# Fitting an antibody Fv to the arginine-rich face of an SRPBCC family protein

The target is an SRPBCC family protein from Microbacteriaceae: MYVALRIELAADADHVWNMLRSPEAAAEIYAPVMILHPETDPPARWSTGDAVTVRLTSLGIPVGRQLIDVRLRRRGTTRIFEDVGKPLSGALARVTSWRHRMAVTPLGDGRCIYRDRLDVSAGPLTPLLWIGLWTVWQWRGARIRRLATAPTP

The starting design is an antibody Fv, with VH and VL each numbered sequentially from its first residue: VH: EVQLQQSGPGLVKPSQTLSLTCAISGDSLSTAFRQWNWIRQSPSRGLEWLGRTDGFDGPVNDYAVSVKSRITINPDTSKNQFSLQLNSVTPEDTAVYYCARIQFHDEDSGHMSAEYVWGQGTMVTVSS VL: QAVVTQPASVSGSPGQSITISCTGTSSNVGYLEYVSWYQQHPGKAPKLIIYEVNKRPSGISYRFSGSKSGNTASLTISGLQAEDEANYYCSSRHSRISFGGGTKVTVL

Structure prediction before any mutation:
Amino acid sequence: MYVALRIELAADADHVWNMLRSPEAAAEIYAPVMILHPETDPPARWSTGDAVTVRLTSLGIPVGRQLIDVRLRRRGTTRIFEDVGKPLSGALARVTSWRHRMAVTPLGDGRCIYRDRLDVSAGPLTPLLWIGLWTVWQWRGARIRRLATAPTP
Amino acid sequence: EVQLQQSGPGLVKPSQTLSLTCAISGDSLSTAFRQWNWIRQSPSRGLEWLGRTDGFDGPVNDYAVSVKSRITINPDTSKNQFSLQLNSVTPEDTAVYYCARIQFHDEDSGHMSAEYVWGQGTMVTVSS
Amino acid sequence: QAVVTQPASVSGSPGQSITISCTGTSSNVGYLEYVSWYQQHPGKAPKLIIYEVNKRPSGISYRFSGSKSGNTASLTISGLQAEDEANYYCSSRHSRISFGGGTKVTVL
């Protein structure tokens, strides 16, 4: 199963890409619905080969530990941020497949397309997990629209 | 065949800036799932990772703590090169300097052999 | 400073098996499955022989094998040959790369 977003942003592709490469902005996209607690200091900017573990809580409830393992890819004018990590513990440890890809494509005139896809499987629990993730992804979409128009640090 | 060709002076005076360049052939600096690294080796410190770039836009800011205040790595996609600058050198910076590519496994492109390509090495001596 | 410890030297006779240890902490060697081994002959750049604990790149002899238990990774060279005389380095990665101090292998 998967959850996906496709959003046209009134923001430059480079600006949105720099937002995705920011660990602080990544945390802001999820907050307060999902809070990321880094177990090791994240880099100032995400780069290919960065591997950081985070502890996840949702509305104060522990969800589990997650490995974030970053791969960056370019395909034509599209830049792709890929998390090839995995759940490490907790309720998330029942996830058998986790793959998160975010793509930014310039449209010209200071606009871009943001695409986001999470592929997930948890065996028999996959439909219930999907509902929860779909809800979080709607929140991510709203946050990305807001943050894309803000100055990056 | 991917090759990393290093260039730069082999002798640098103390307090000056060490500057090296790594030219890439057979690959592109901005190719996916690549790390482009600088590593040095001395008898007293062994192999020491200094820093990396992924070849994408934006500043490089992942450097070894031991050199963080003095190091800059600059990717240049137009020349397909990446450089090392190390300021305020001392004799303790005397080492063989290597550039290296680390290629990560990519499941979407199928299984690839792990390929770690090293430059030929540049002996840099810091002496008056 | 080396974060990861290796023995300074290991020796063996031709045809024997030797094992080189690589001991770190739960925050490096024990943290993830990102341990690599490099072979370096005098005057040459290091050559990757094992990655991700136990995987061999194309062209690396089946005589080289790797394993990990807890905070200790191991490189085993079976059927020791004279050409295996070199320095061997382990490395671990979680965000930055840490190298072991190196092990000189001598073939008796």

Every structure and every effect on binding described here was computed, not measured.

## The charged residues of CDR-H2 and their neighbors

The first step put glutamate in place of VH Arg52 and alanine in place of VH Asp54. Arg52 had formed a salt bridge with target Asp50. Asp54 had formed one with target Arg21, along with a hydrogen bond to and packing against target Ser47. The pair was computed to be strongly unfavorable, so the parent sequence was kept. The prediction no longer gave a dependable pose, leaving no new contacts to read. A likely reason is charge: glutamate would face Asp50 with the same sign, and alanine cannot pair with Arg21.

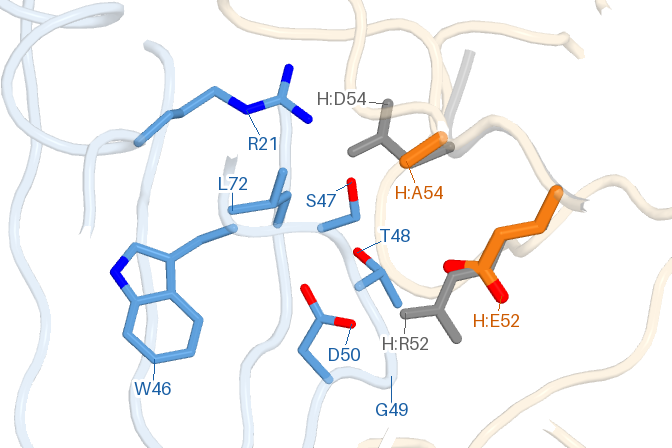
Close-up of glutamate in place of VH Arg52 and alanine in place of VH Asp54 (new side chains orange, old ones gray), laid onto the earlier pose beside target Arg21, Ser47 and Asp50 in blue. In every panel, a dashed line is a polar contact in that particular model; a bond that most other predictions lack is treated as absent in the text.

The next step combined three swaps: phenylalanine in place of VH Arg34, threonine in place of VH Asp108 and glutamine in place of VL Arg93. Arg34 had only come near target Thr48. Asp108 had bridged target Arg99 and Arg101, despite lying close to the like-charged Glu82. The side chain of Arg93 had hydrogen-bonded to the backbone of target Gly49, near Arg71. Together they were computed to be strongly unfavorable, and the parent sequence stayed. Again the binder could not be placed reliably. Losing the negative charge of Asp108 beside two arginines may have contributed, but the three effects cannot be separated.

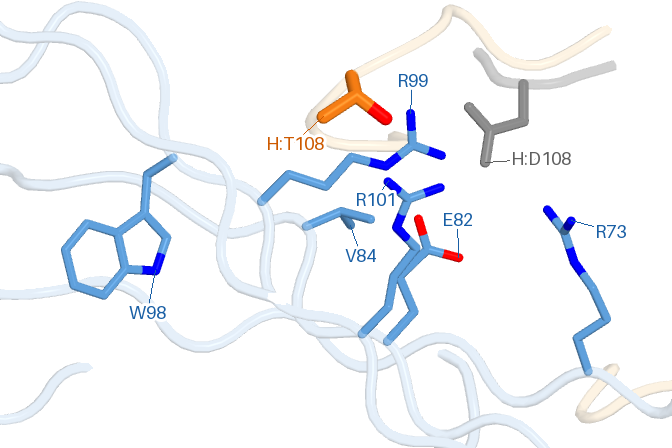
Close-up of threonine in place of VH Asp108, laid onto the earlier pose, with target Arg73, Glu82, Arg99 and Arg101.

Then came valine in place of VH Asp57 and histidine in place of VH Phe104. Asp57 had formed a salt bridge with target Arg79 and, through its own backbone, hydrogen bonds to Arg21 and Arg45, while sitting near the like-charged Asp14. Phe104 had packed against target Thr48, Gly49 and Arg71. This step, too, was strongly unfavorable by computation and was not carried forward. No trustworthy pose remained. Valine cannot replace the negative charge of Asp57, which is a plausible part of the loss.

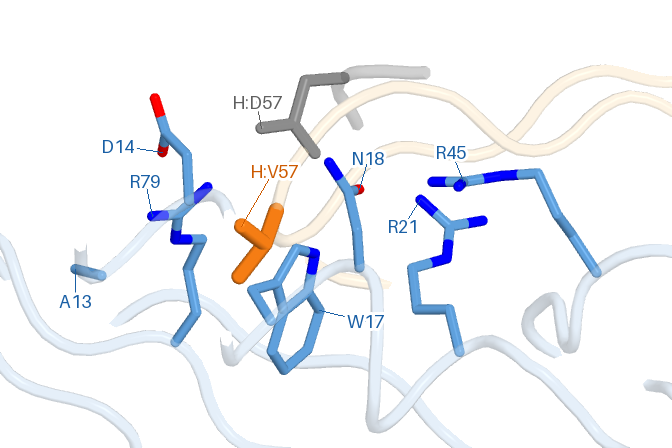
Close-up of valine in place of VH Asp57, laid onto the earlier pose, with target Asp14, Arg21, Arg45 and Arg79.

## CDR-L3 and the heavy-chain aromatics

A single swap followed: leucine in place of VL Arg93, the residue whose side chain hydrogen-bonded to the backbone of target Gly49. The computed effect was strongly unfavorable, and the parent sequence was retained. The pose was lost here as well. With nothing else changed, the result points to Arg93 itself, probably because leucine's side chain can neither hydrogen-bond nor carry charge.

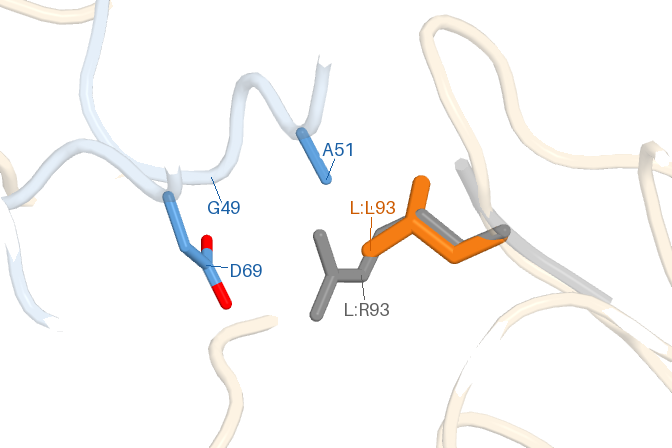
Close-up of leucine in place of VL Arg93, laid onto the earlier pose, with target Gly49, Ala51 and Asp69.

Three aromatic residues changed at once in the next step: leucine in place of VH Phe33, isoleucine in place of VH Phe56 and glycine in place of VH Phe104. Phe33 had packed on target Arg71, Leu72 and Arg73; Phe56 on Trp17, Leu72, Arg73 and Arg74; and Phe104 on Thr48, Gly49 and Arg71. The combination was computed to be strongly unfavorable, so the parent sequence did not change. No confident contacts survived. The shared loss of aromatic surface is a reasonable explanation, though it does not show which ring mattered most.

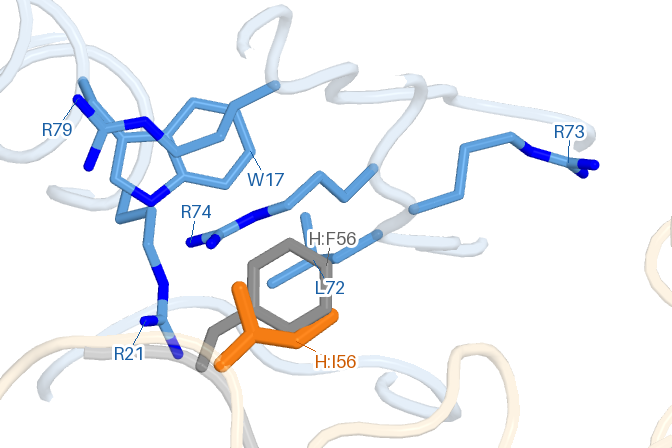
Close-up of isoleucine in place of VH Phe56, with target Trp17, Arg21, Leu72, Arg73 and Arg74.

## The CDR-H3 tip and the CDR-L3 loop

Next, proline was tried in place of VH His105, which had only come near target Arg71. This swap was computed to be favorable, and it became part of the parent sequence. Pro105 made no steady contact with the target; elsewhere, VH Asp62 now packed against target Pro43. These contacts do not clearly explain the gain.

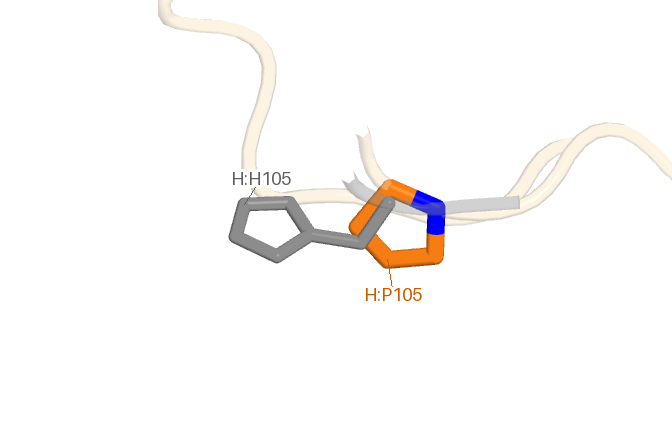
Close-up of proline in place of VH His105, with no target residue close enough to be drawn.

The following step paired methionine in place of VH Phe104 with glutamine in place of VL Ser95. Phe104 still packed on target Thr48, Gly49 and Arg71, while Ser95 sat near Asp41, Pro43, Asp50, Ala51 and Val52 without a firm contact. The pair was strongly unfavorable in the computation and was dropped. It left no reliable pose. Methionine is nonpolar but not aromatic, which may matter at position 104; the bulkier glutamine could also have contributed.

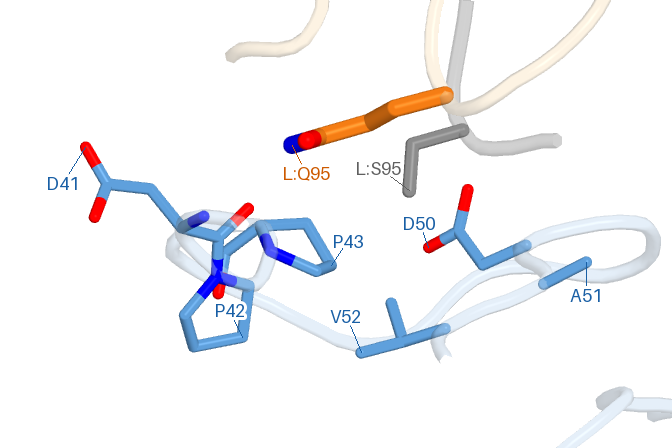
Close-up of glutamine in place of VL Ser95, with target Asp41, Pro43, Asp50, Ala51 and Val52.

Position 95 came up again, now with threonine in place of VL Ser95, alongside tyrosine in place of VH Glu107, a residue with no steady target contact. This step was computed to be favorable, and both swaps were carried forward. Tyr107 still made no steady contact. Thr95 hydrogen-bonded through its side chain to the backbone of target Asp41, packed on Pro43 and shared a backbone hydrogen bond with Ala51. VH Val60 also began packing on target Arg45, while Asp57 lost its backbone hydrogen bond to Arg45 and Asp62 its packing on Pro43. Threonine's small side chain, both polar and nonpolar, probably suits this spot, although the contribution of Tyr107 was not isolated.

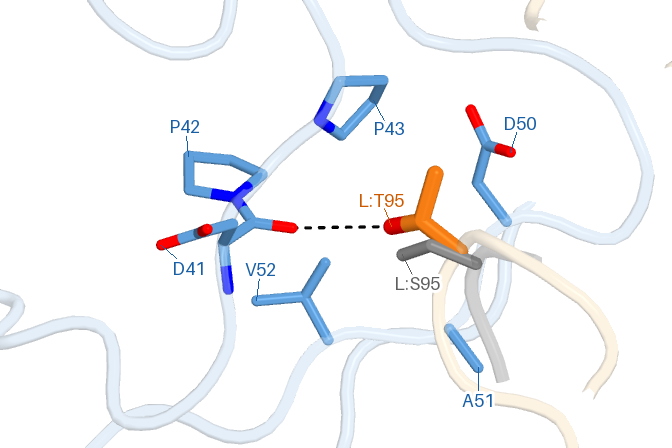
Close-up of threonine in place of VL Ser95, with target Asp41, Pro43, Asp50, Ala51 and Val52.

## CDR-L1 beside the strands

The next step placed arginine in place of VL Tyr31, which packed on target Thr40 in the parent sequence. It was computed to be unfavorable and was not kept. Arg31 actually gained contacts: a side-chain hydrogen bond to the backbone of target Gly49, packing on Ala51 and a salt bridge with Asp69. But it also lay close to the like-charged Arg71, and the whole pose shifted, costing VH Phe33 its packing on Arg71 and Arg73. That lost packing may have outweighed the new polar contacts.

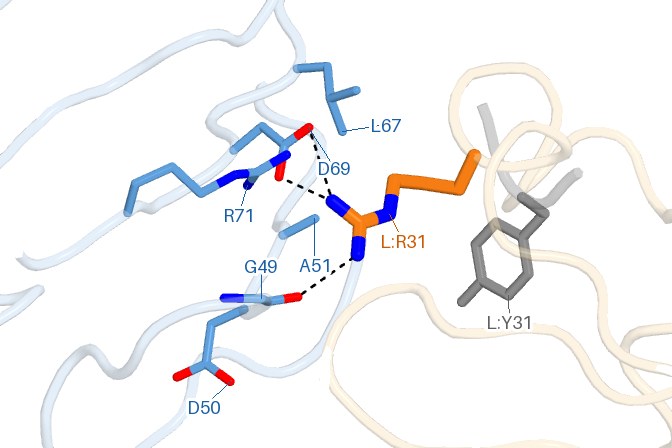
Close-up of arginine in place of VL Tyr31, with the old binder laid onto the new pose, beside target Gly49, Ala51, Asp69 and Arg71.

Three swaps came next: leucine in place of VH Phe33, histidine in place of VL Tyr34 and tyrosine in place of VL Arg93. Phe33 packed on target Arg71, Leu72 and Arg73. Tyr34 packed on Ala51, Leu67 and Asp69 and hydrogen-bonded to Asp69. Arg93 bridged Asp69 and hydrogen-bonded to the backbone of Gly49. The set was computed to be strongly unfavorable, leaving the parent sequence as it was. Leu33 still packed on Arg71 and Arg73, and Tyr93 kept the hydrogen bond to Gly49 and packed on it, but His34 made no firm contact. Losing both polar links to Asp69 is a likely factor.

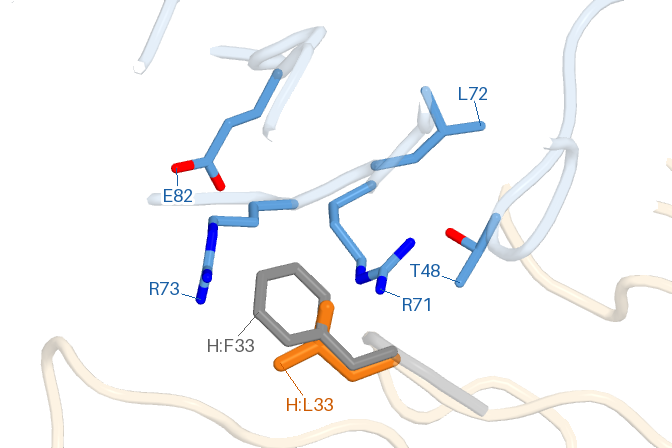
Close-up of leucine in place of VH Phe33, with target Thr48, Arg71, Leu72, Arg73 and Glu82.

## Across the heavy- and light-chain loops

This step brought valine in place of VH Asp54, glutamate in place of VH Asp108 and glycine in place of VL His94. Asp54 had its salt bridge with target Arg21 and its contacts with Ser47. Asp108 bridged Arg73, Arg75 and Arg99, and His94 shared a backbone hydrogen bond with Ala51. The trio was computed to be favorable and entered the parent sequence. Val54 kept only its packing on Ser47, yet VH Asp57 now formed a salt bridge with Arg21. Glu108 retained all three bridges and added packing on Arg73, while Gly94 kept its backbone bond. The longer acidic side chain of Glu108 may have helped, but no single swap can be credited.

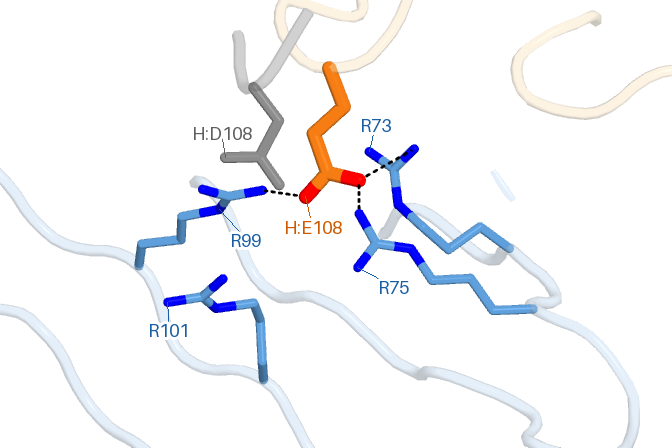
Close-up of glutamate in place of VH Asp108, with target Arg73, Arg75, Arg99 and Arg101.

Asparagine was then tried in place of both VH Phe33 and VH Gln35, with threonine in place of VH Val60. Phe33 packed on target Arg71 and Arg73, the side chain of Gln35 hydrogen-bonded to the backbone of Thr48, and Val60 packed on Ser47. The computation found this combination unfavorable, and it was set aside. Neither asparagine made a firm contact. Thr60 kept its packing and gained a hydrogen bond to Arg21, while Asp57 lost its backbone hydrogen bond to that same arginine. Replacing an aromatic ring with small, polar asparagine probably weakened the packing.

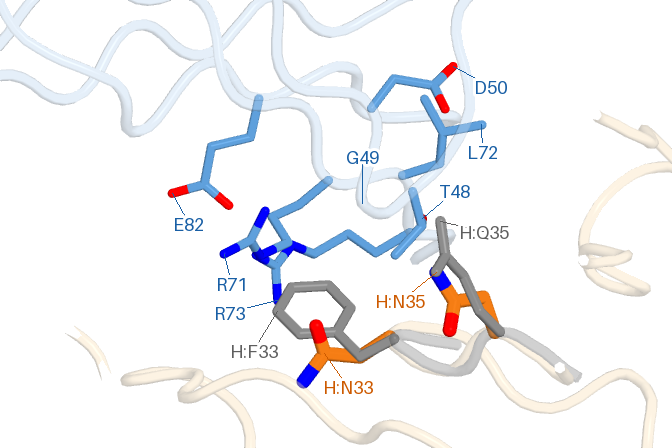
Close-up of asparagine in place of VH Phe33 and VH Gln35, with target Thr48, Gly49, Arg71, Leu72 and Arg73.

The next trio was methionine in place of VH Phe56, lysine in place of VH Glu108 and serine in place of VL Thr95. Phe56 packed on target Leu72, Arg73 and Arg74; Glu108 bridged Arg73, Arg75 and Arg99; and Thr95 packed on Pro43 and shared a backbone hydrogen bond with Ala51. The result was computed to be strongly unfavorable, and the parent sequence held. No dependable pose was found. Lysine would set a positive charge among arginines, a probable cause of trouble, though the other swaps may have added to it.

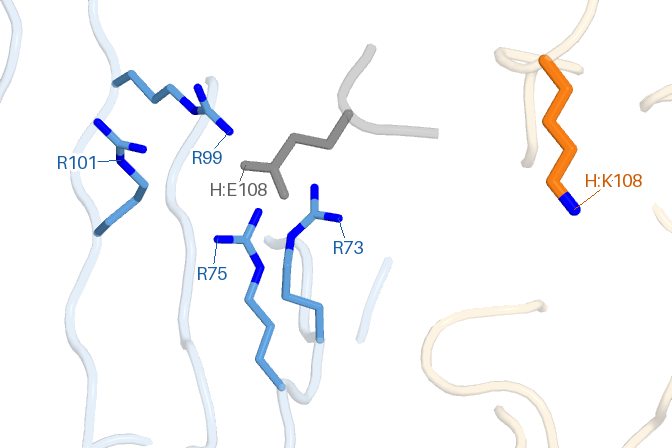
Close-up of lysine in place of VH Glu108, laid onto the earlier pose, with target Arg73, Arg75, Arg99 and Arg101.

## CDR-H1 at Thr48

Asparagine in place of VH Gln35 was then tested alone. The glutamine's side chain hydrogen-bonded to the backbone of target Thr48. Despite the close chemical similarity, the swap was computed to be strongly unfavorable and was not carried forward. Asn35 kept the same hydrogen bond, so the listed contacts do not explain the loss.

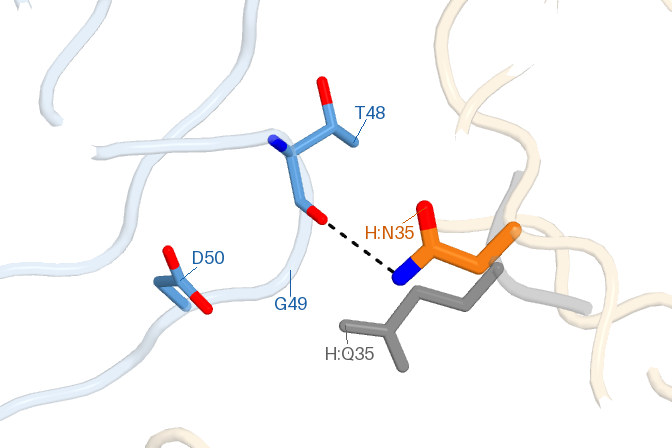
Close-up of asparagine in place of VH Gln35, with target Thr48, Gly49 and Asp50.

The best design overall was therefore the parent sequence that had gained Val54, Glu108 and Gly94, on top of Pro105, Tyr107 and Thr95. Against the starting design, it was computed to be strongly favorable: VH: EVQLQQSGPGLVKPSQTLSLTCAISGDSLSTAFRQWNWIRQSPSRGLEWLGRTVGFDGPVNDYAVSVKSRITINPDTSKNQFSLQLNSVTPEDTAVYYCARIQFPDYESGHMSAEYVWGQGTMVTVSS VL: QAVVTQPASVSGSPGQSITISCTGTSSNVGYLEYVSWYQQHPGKAPKLIIYEVNKRPSGISYRFSGSKSGNTASLTISGLQAEDEANYYCSSRGTRISFGGGTKVTVL

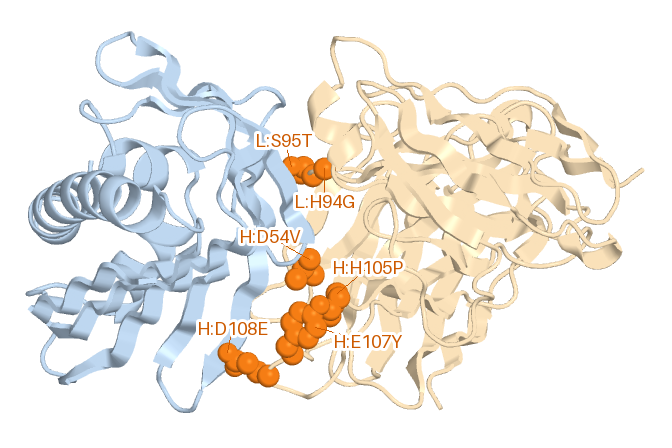
The whole final complex, with the target in pale blue, the binder in pale orange and the side chains that differ from the start shown as orange spheres.

## What this target wants from a binder

The predictions favor acidic side chains facing the target's arginines. At VH 108, glutamate was accepted, while threonine and lysine appeared only in failed combinations. Aspartate at VH 57 looks useful too, though its replacement was never tested alone. An acid at VH 54 seems dispensable when Asp57 can reach Arg21.

They also favor phenylalanine at VH 33, 56 and 104, packed along the arginine-bearing strands and near Thr48 and Gly49. Every replacement there lost ground, but always alongside other swaps.

Positive charge is favored where the target offers an acid or an open backbone. VL Arg93, near Gly49 and Asp69, has the clearest support, since leucine alone was strongly unfavorable. VH Arg52, facing Asp50, fits the same pattern with less certainty. Arginine at VL 31 did not help, even with a new salt bridge to Asp69.

Finally, the predictions favor keeping VH Gln35 and VL Tyr34, threonine at VL 95 and proline at VH 105. Glycine at VL 94 is tolerated, at least within its combination. The main things to avoid are positive charge close to the arginine cluster, the loss of aromatic packing, and the assumption that keeping a hydrogen bond preserves predicted binding.